The target is the HicB-like antitoxin of toxin-antitoxin system domain-containing protein from Rhodospirillales.

Target sequence (residues named without a prefix): MNYTYAVVIETDDLGGFSAFFPDLPGCVGAGDSVEACFQDALDALALHLAGMIEDGDSLPAPTPLSDVEVDPDIQVAAILLASVPVTGRTMRVNITMDATLVAAIDGVTSNRSAWLADAALRALRSNR

Starting antibody Fv (heavy chain H:, light chain L:, each numbered sequentially): VH: EVQLQQSGPELVKPGASVKISCKASGYTFTSHYMNWVKQSHGKNLEWIGLINPNSGKARYNQKFKGKATLTVDKSSRTAYMELLSLTSEDSAVYYCARNDGRYNAMDVWGAGTTVTVSS VL: DIQMTQTTSSLSASLGDRVTISCRASQDIRKNLHWYQQKPDGTVNLLIFYTDKLHSGVPSRFSGSGSGTDYSLTISNLEQEDIATYFCQQARFLPFTFGGGTKLEIK

Modelled complex:
Amino acid sequence: MNYTYAVVIETDDLGGFSAFFPDLPGCVGAGDSVEACFQDALDALALHLAGMIEDGDSLPAPTPLSDVEVDPDIQVAAILLASVPVTGRTMRVNITMDATLVAAIDGVTSNRSAWLADAALRALRSNR
Amino acid sequence: EVQLQQSGPELVKPGASVKISCKASGYTFTSHYMNWVKQSHGKNLEWIGLINPNSGKARYNQKFKGKATLTVDKSSRTAYMELLSLTSEDSAVYYCARNDGRYNAMDVWGAGTTVTVSS
Amino acid sequence: DIQMTQTTSSLSASLGDRVTISCRASQDIRKNLHWYQQKPDGTVNLLIFYTDKLHSGVPSRFSGSGSGTDYSLTISNLEQEDIATYFCQQARFLPFTFGGGTKLEIK
């Protein structure tokens, strides 16, 4: 799954760059250019989210980019959207469903498991 | 039980190198940064750097660039730190410590590896 | 680099006392501050993370507070097992940096 969070890239006083995520305290990046710092921030974000998922933590809702507020003392170089894949392990599950519903699903997909996983994800996003 | 098991003490000569290890157990090794921390004179703690065990990419405190090299072996769930061109200033206790998944707090520490550089 | 200062290098107190250990950052660290306990045998444990969040298994007599540049660790009802050195650490900027430590002794 892809997860997207705003990242703020600030200039440090030594000619380098630092990144932080308003929604993810402690997730940080660094680099000698905006581009290098951003790539480092993507790597940090992927690992940070993977660690949170393993620990069973809820992922915070991302702040919309337009709502990001930055302390005026910060020398902002960029505010960007960072989007990373976080691979969950698949696990085998056994479920019981109405046979007519199963047949309807099979009528629109050749991969029942993938269809159900996608449908569950859409339902979770809609119902929150 | 999350555990970090560090290699035993090292007595080394000036100018040599040493590689110390930190074997992880009880969690998914590739899901947490591994930090290395130096403690001089039983007092001062200095962050050396961290490594992403999934990508193998390391970040270093500028003070330790050229001194320390961080690597991992995923198959053995082991992190390594190599110290180069040793001097008496490198004599210290070295800890590995993993990050938590939320706040970059070092929530599990190894017992430390004492490195003694003597002429 | 962010300098972390613990002005009290050692502290002596009695069992049952309430003690407060201070930590100051050279820049605003936005509550990205952690507290560690190092026992006399060298064992290091996380106590408090993100200023005031208690790590799993840590007694509730430990608490943290602060914001901006000024932070503190409070130990209520001091017990013998609290003999240790306490370090603060900031996690806002790389490199991560530690305070110089405060050694707690029991009279």

Every structure and binding effect described here is a computed prediction, and none comes from a measurement.

## Round 1

Q: L:Arg30 grazes Asp71, and L:Tyr50 rests on Pro25. What do L:Arg30 to Gly and L:Tyr50 to Arg do to predicted binding?

A: They impair it severely, leaving no reliable pose. Aromatic rings stack well against proline, so losing the tyrosine may be part of the cost. The starting design remains the reference.

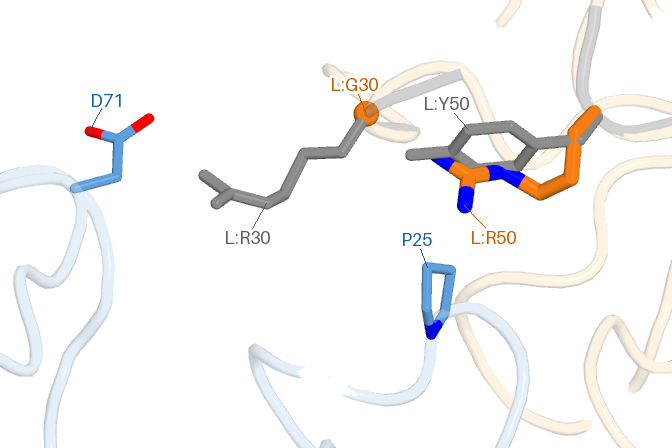
L:Tyr50 to Arg and L:Arg30 to Gly on the reference pose, with old side chains gray, new ones orange, and target Pro25 and Asp71 blue. These views use one predicted model apiece and draw its polar contacts as dashes; the text follows the consensus of the predictions, so the two can differ.

## Round 2

Q: H:Asn52 touches Leu47, L:Tyr50 touches Pro25 and L:Phe96 touches Val28. Are H:Asn52 to Glu, L:Tyr50 to Phe and L:Phe96 to Glu together an upgrade or a downgrade?

A: A large predicted downgrade, with no dependable pose. Placing carboxylates against greasy residues on an acidic target is the likeliest problem.

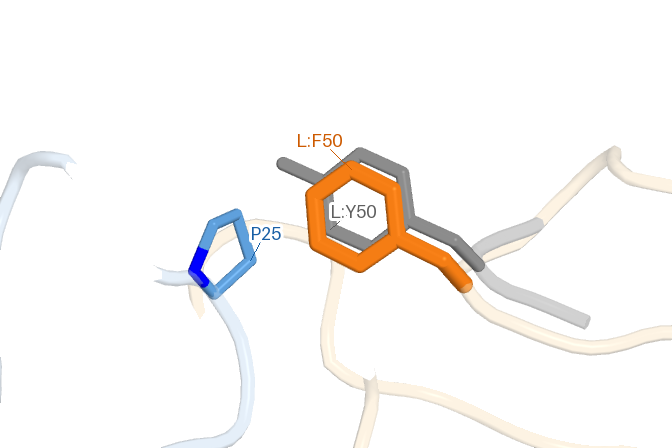
L:Tyr50 to Phe beside Pro25.

## Round 3

Q: H:Pro53 brushes Leu47, and L:Arg92 forms a salt bridge with Glu10. Is a variant with H:Pro53 to Ile and L:Arg92 to Gln predicted to bind more strongly?

A: No, more weakly, and its placement is uncertain. Glutamine cannot supply the charge that pairs with Glu10, and removing proline may also loosen the heavy-chain loop.

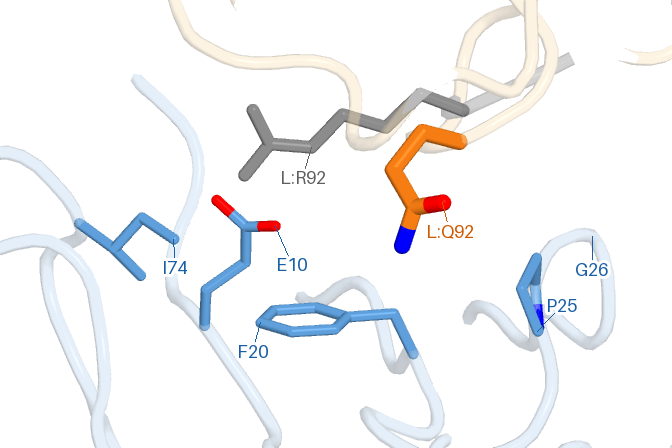
L:Arg92 to Gln, with Glu10, Phe20 and Ile74 among the target residues.

## Round 4

Q: L:Phe93 packs against Glu10 and Ser18, and L:Leu94 against Val28 and Ala30. Which way, if any, do L:Phe93 to Ser and L:Leu94 to His move predicted binding?

A: Downward, and the model cannot settle on a pose. Both replacements make a nonpolar surface more polar, which probably weakens its packing against the target's strands.

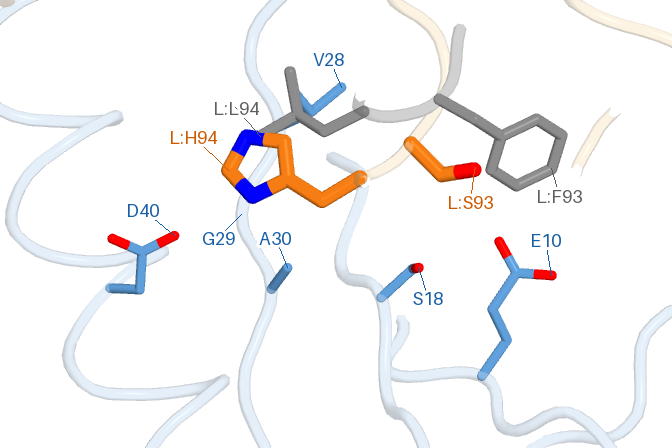
L:Phe93 to Ser and L:Leu94 to His near Glu10, Ser18, Val28 and Ala30.

## Round 5

Q: H:Gly101 hydrogen-bonds through its backbone to Asp55, H:Asn104 bonds to the backbone of Gly26, and H:Met106 has no lasting target contact. What do H:Gly101 to Arg, H:Asn104 to Phe and H:Met106 to Leu do to predicted binding?

A: They leave it about unchanged. H:Arg101 gains a salt bridge to Glu54, a backbone bond to His48 and packing on Gly51. However, H:Phe104 only skims Gly26 and Val28, and H:Thr28 and H:Ser31 each lose a hydrogen bond to Glu54. Gains and losses seem to cancel, and the reference stays.

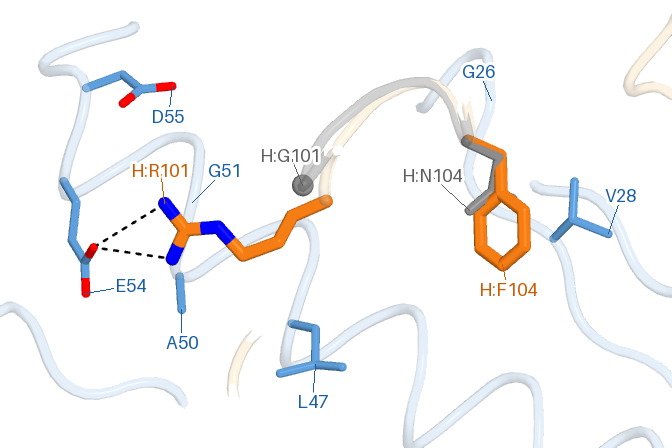
H:Gly101 to Arg and H:Asn104 to Phe near Glu54 and Gly26, with the old binder laid onto the new pose.

## Round 6

Q: With L:Tyr50 on Pro25 and L:Leu94 on Val28 and Ala30, are L:Tyr50 to Arg and L:Leu94 to Ile an upgrade or a downgrade?

A: A steep predicted downgrade, without a trustworthy pose. L:Arg50 also features in round 1, which makes it the main suspect, although it is never tested alone.

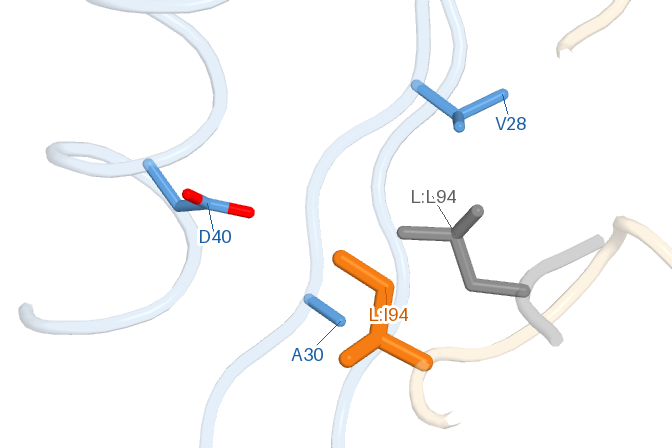
L:Leu94 to Ile near Val28, Ala30 and Asp40.

## Round 7

Q: L:Ala91 lies just within reach of Gly26 and Val28. Is the L:Ala91 to Val variant predicted to bind more strongly?

A: Yes, and it becomes the reference. Valine itself still hardly meets the target. Elsewhere, H:His32 now packs against Gly51 and Glu54 and hydrogen-bonds to Asp55, while H:Ser31 loses its bond to Glu54. The benefit may be indirect, since the local contacts do not explain it.

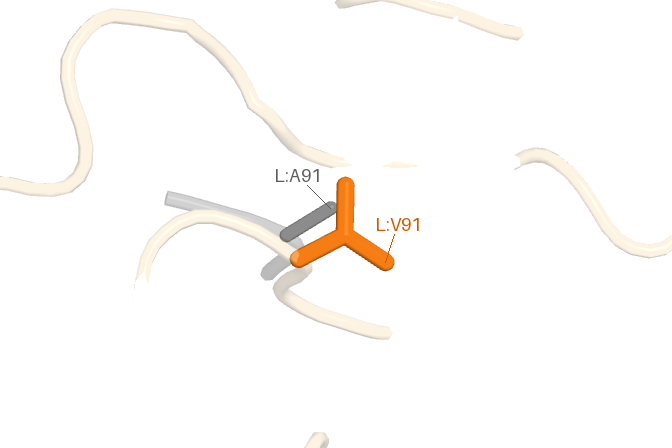
L:Ala91 to Val, with no target residue close enough to draw.

## Round 8

Q: H:Asn104 packs against Gly26 and bonds to its backbone. In what direction does H:Asn104 to Phe alone move predicted binding?

A: Sharply downward. The ring reaches Val28, but the pose shifts, H:Thr28 loses its bonds to Glu54, and H:Ser31 loses its bond to Gly51. Phenylalanine cannot replace asparagine's hydrogen bond. In round 5, the accompanying replacements or the different reference may have masked that cost.

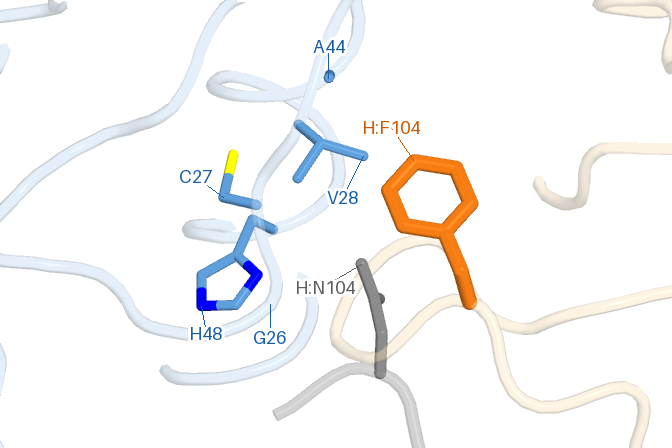
H:Asn104 to Phe near Gly26, Cys27 and Val28.

## Round 9

Q: In this reference, the H:Gly101 backbone bonds to His48 and Asp55, and L:Arg30 pairs with Asp71. What do H:Gly101 to His and L:Arg30 to Met do to predicted binding?

A: They impair it greatly, and no convincing pose emerges. Methionine gives up the charge pair, and a rigid ring may fit poorly where flexible arginine was tolerated.

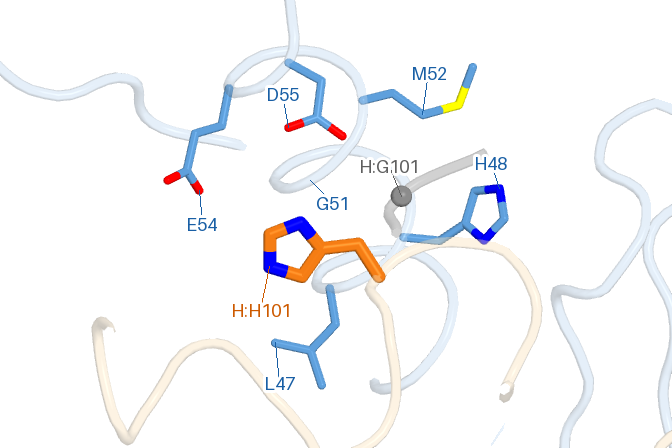
H:Gly101 to His near His48, Gly51 and Asp55.

## Round 10

Q: H:Asn104 still holds the backbone of Gly26. Is H:Asn104 to Tyr an upgrade or a downgrade?

A: A major predicted downgrade, with the pose unresolved. Tyrosine can donate a hydrogen bond, but its hydroxyl probably sits too far out to substitute for the short amide.

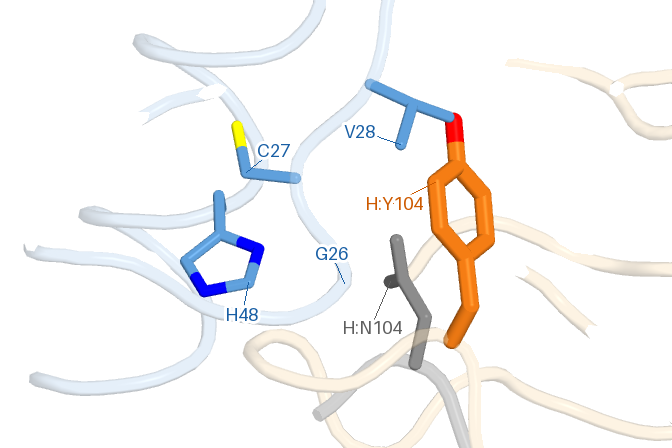
H:Asn104 to Tyr laid onto the reference pose, near Gly26, Val28 and His48.

## Round 11

Q: H:Gly101 bonds to His48 and Asp55, and L:Leu94 leans on Val28. Do H:Gly101 to Arg and L:Leu94 to Tyr strengthen predicted binding?

A: No, it appears comparable, so the reference stays. H:Arg101 pairs with Glu54 and packs against Ala50 and Gly51, and L:Tyr94 meets Ala30. Meanwhile H:Thr28, H:Ser31 and H:His32 lose contacts with that same helix. As in round 5, arginine seems to compete with its neighbors.

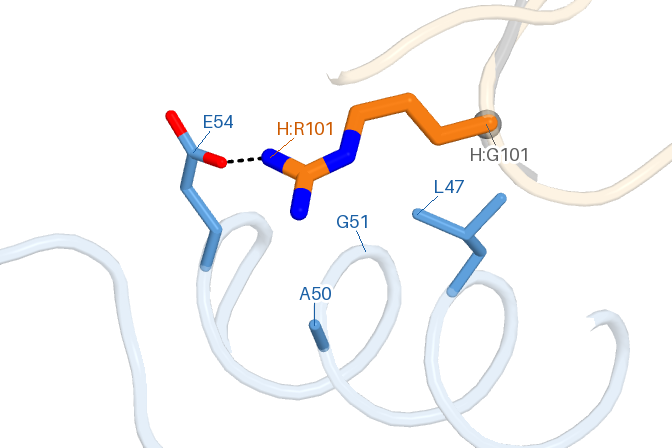
H:Gly101 to Arg near Ala50, Gly51 and Glu54, with the old binder laid onto the new pose.

## Round 12

Q: H:Met106 has no steady target partner, L:Val91 grazes Gly26 and Val28, and L:Leu94 touches Val28. Which way do H:Met106 to Leu, L:Val91 to Ala and L:Leu94 to Tyr move predicted binding?

A: Strongly upward, and this becomes the reference. L:Tyr94 lies across Val28 and Gly29, where glycine plausibly leaves room for a flat ring. H:Arg59 gains a bond to the Ala30 backbone, L:Arg92 bonds to Ser18, and L:Arg30 pairs with Glu10, although H:Ser31 and H:His32 lose some helix contacts. H:Leu106 stays off the target. Credit belongs to the combination, since L:Tyr94 and H:Leu106 each appear earlier in a neutral round.

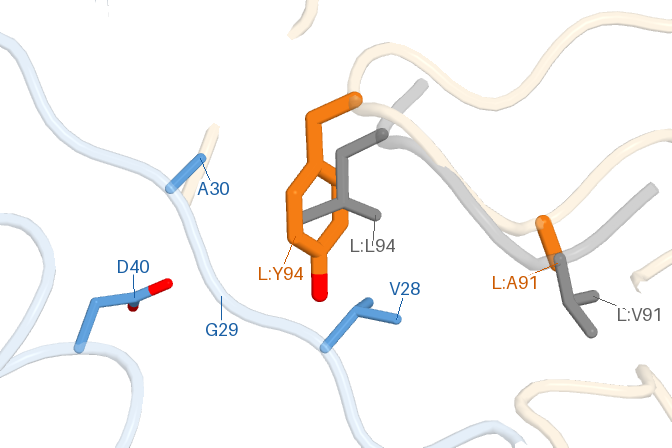
L:Leu94 to Tyr and L:Val91 to Ala, with Val28, Gly29 and Ala30.

## Round 13

Q: H:Tyr33 packs against Leu47, H:Asn52 brushes Asp43 and Leu47, and H:Tyr103 rests on Pro25. What do H:Tyr33 to Thr, H:Asn52 to Trp and H:Tyr103 to Ile do to predicted binding?

A: They impair it heavily, leaving no credible pose. Smaller, branched side chains probably cover Leu47 and Pro25 less well than rings do, and tryptophan may crowd the helix.

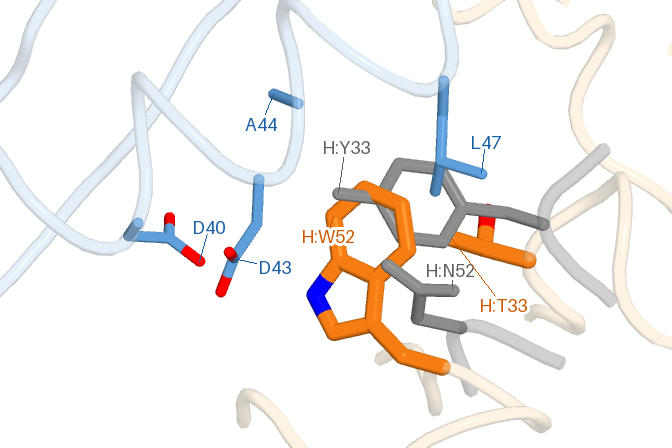
H:Asn52 to Trp and H:Tyr33 to Thr near Asp43, Ala44 and Leu47.

## Round 14

Q: H:Tyr27 skims Glu54, and H:Gly101 now sits only loosely against His48, Gly51, Met52 and Asp55. Are H:Tyr27 to Phe and H:Gly101 to Ser an upgrade or a downgrade?

A: A predicted upgrade, and the new reference. H:Ser101 hydrogen-bonds to Asp55 and Asp57, bonds through its backbone to His48, and packs against Gly51 and Met52. A small hydroxyl suits this acidic spot. H:Phe27 makes no lasting contact, so serine is the likelier contributor, though neither is tested alone.

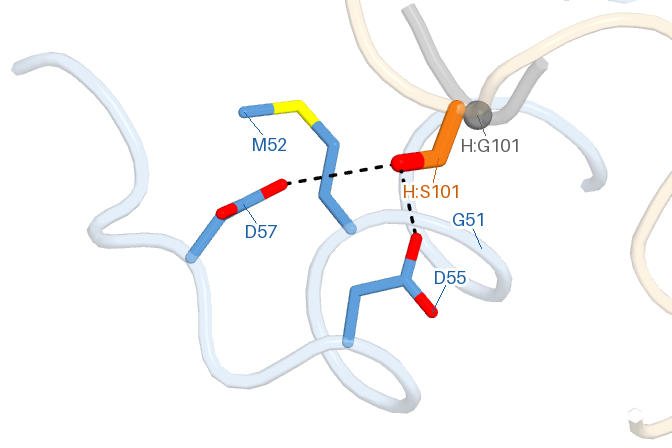
H:Gly101 to Ser among Gly51, Met52, Asp55 and Asp57.

## Round 15

Q: H:His32 grazes Leu47 and Asp55, L:Phe93 packs against Ser18, and L:Tyr94 covers Val28 and Gly29. Do H:His32 to Tyr, L:Phe93 to Ser and L:Tyr94 to Phe strengthen predicted binding?

A: No, it appears much weaker. H:Tyr32 gains packing along the helix and a bond to Asp55, and L:Phe94 keeps the tyrosine's contacts. But L:Ser93 leaves the target, L:Arg92 loses Ser18 and the Ala19 backbone, L:Arg30 loses Glu10, and L:Asp28 comes close to the like-charged Asp71. Together with round 4, this suggests that L:Phe93 steadies the surrounding contacts.

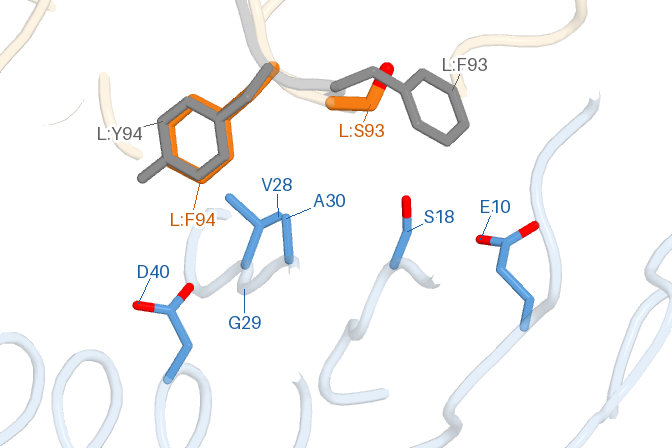
L:Tyr94 to Phe and L:Phe93 to Ser near Ser18, Val28 and Gly29.

## Round 16

Q: H:Arg59 pairs with Asp40 and bonds to the Ala30 backbone. H:Arg102 bonds through its backbone to His48 and packs against Met52 and Asp57. Which way do H:Arg59 to Leu and H:Arg102 to Gln move predicted binding?

A: Far downward. H:Gln102 keeps Met52 and bonds to Gly26 and Asp57, but H:Leu59 loses touch with the target. L:Arg30 swaps Glu10 for Asp71, and L:Arg92 lets go of Ser18 and Ala19. Removing positive charge from this acidic interface is the probable cost.

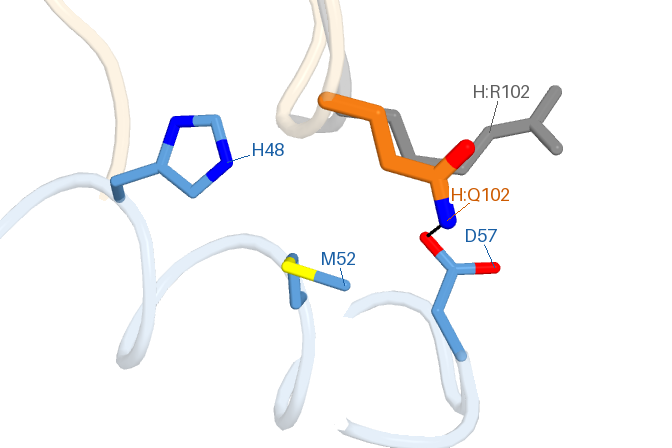
H:Arg102 to Gln near His48, Met52 and Asp57.

## What the predictions favor

The best design comes from round 14 and is predicted to bind far better than the start, with a confidently modelled interface. It carries H:Tyr27 to Phe, H:Gly101 to Ser, H:Met106 to Leu and L:Leu94 to Tyr.

Final sequence: VH: EVQLQQSGPELVKPGASVKISCKASGFTFTSHYMNWVKQSHGKNLEWIGLINPNSGKARYNQKFKGKATLTVDKSSRTAYMELLSLTSEDSAVYYCARNDSRYNALDVWGAGTTVTVSS VL: DIQMTQTTSSLSASLGDRVTISCRASQDIRKNLHWYQQKPDGTVNLLIFYTDKLHSGVPSRFSGSGSGTDYSLTISNLEQEDIATYFCQQARFYPFTFGGGTKLEIK

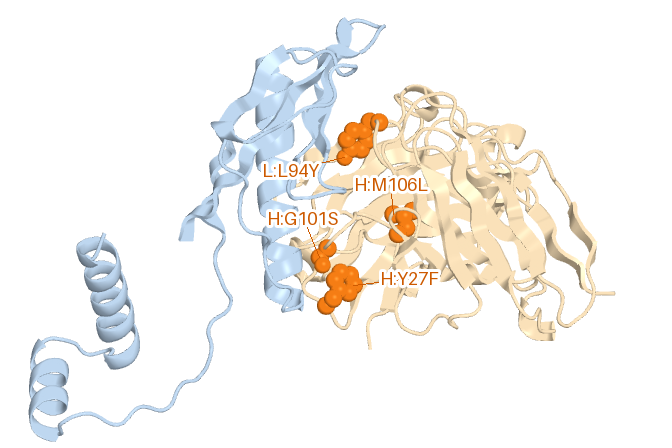
The final complex, with the target pale blue, the binder pale orange and the changed side chains as orange spheres.

The predictions favor positive charges facing the target's acids: L:Arg30 and L:Arg92 at Glu10, H:Arg59 at Asp40 and H:Lys57 at Asp43. They favor rings on the exposed packing surfaces, with H:Tyr33 on Leu47, H:Tyr103 and L:Tyr50 on Pro25, L:Phe93 on Ser18, and L:Tyr94 and L:Phe96 on Val28. Close against the target, small polar residues fare best, namely H:Ser101 at Asp55 and Asp57, H:Thr28 at Glu54, and H:Asn104 at the Gly26 backbone.

The clearest thing to avoid is a ring in place of H:Asn104, because those replacements are tested alone. Combined replacements also argue against removing the interface arginines, shrinking the contact aromatics, or putting carboxylates against Leu47 and Val28.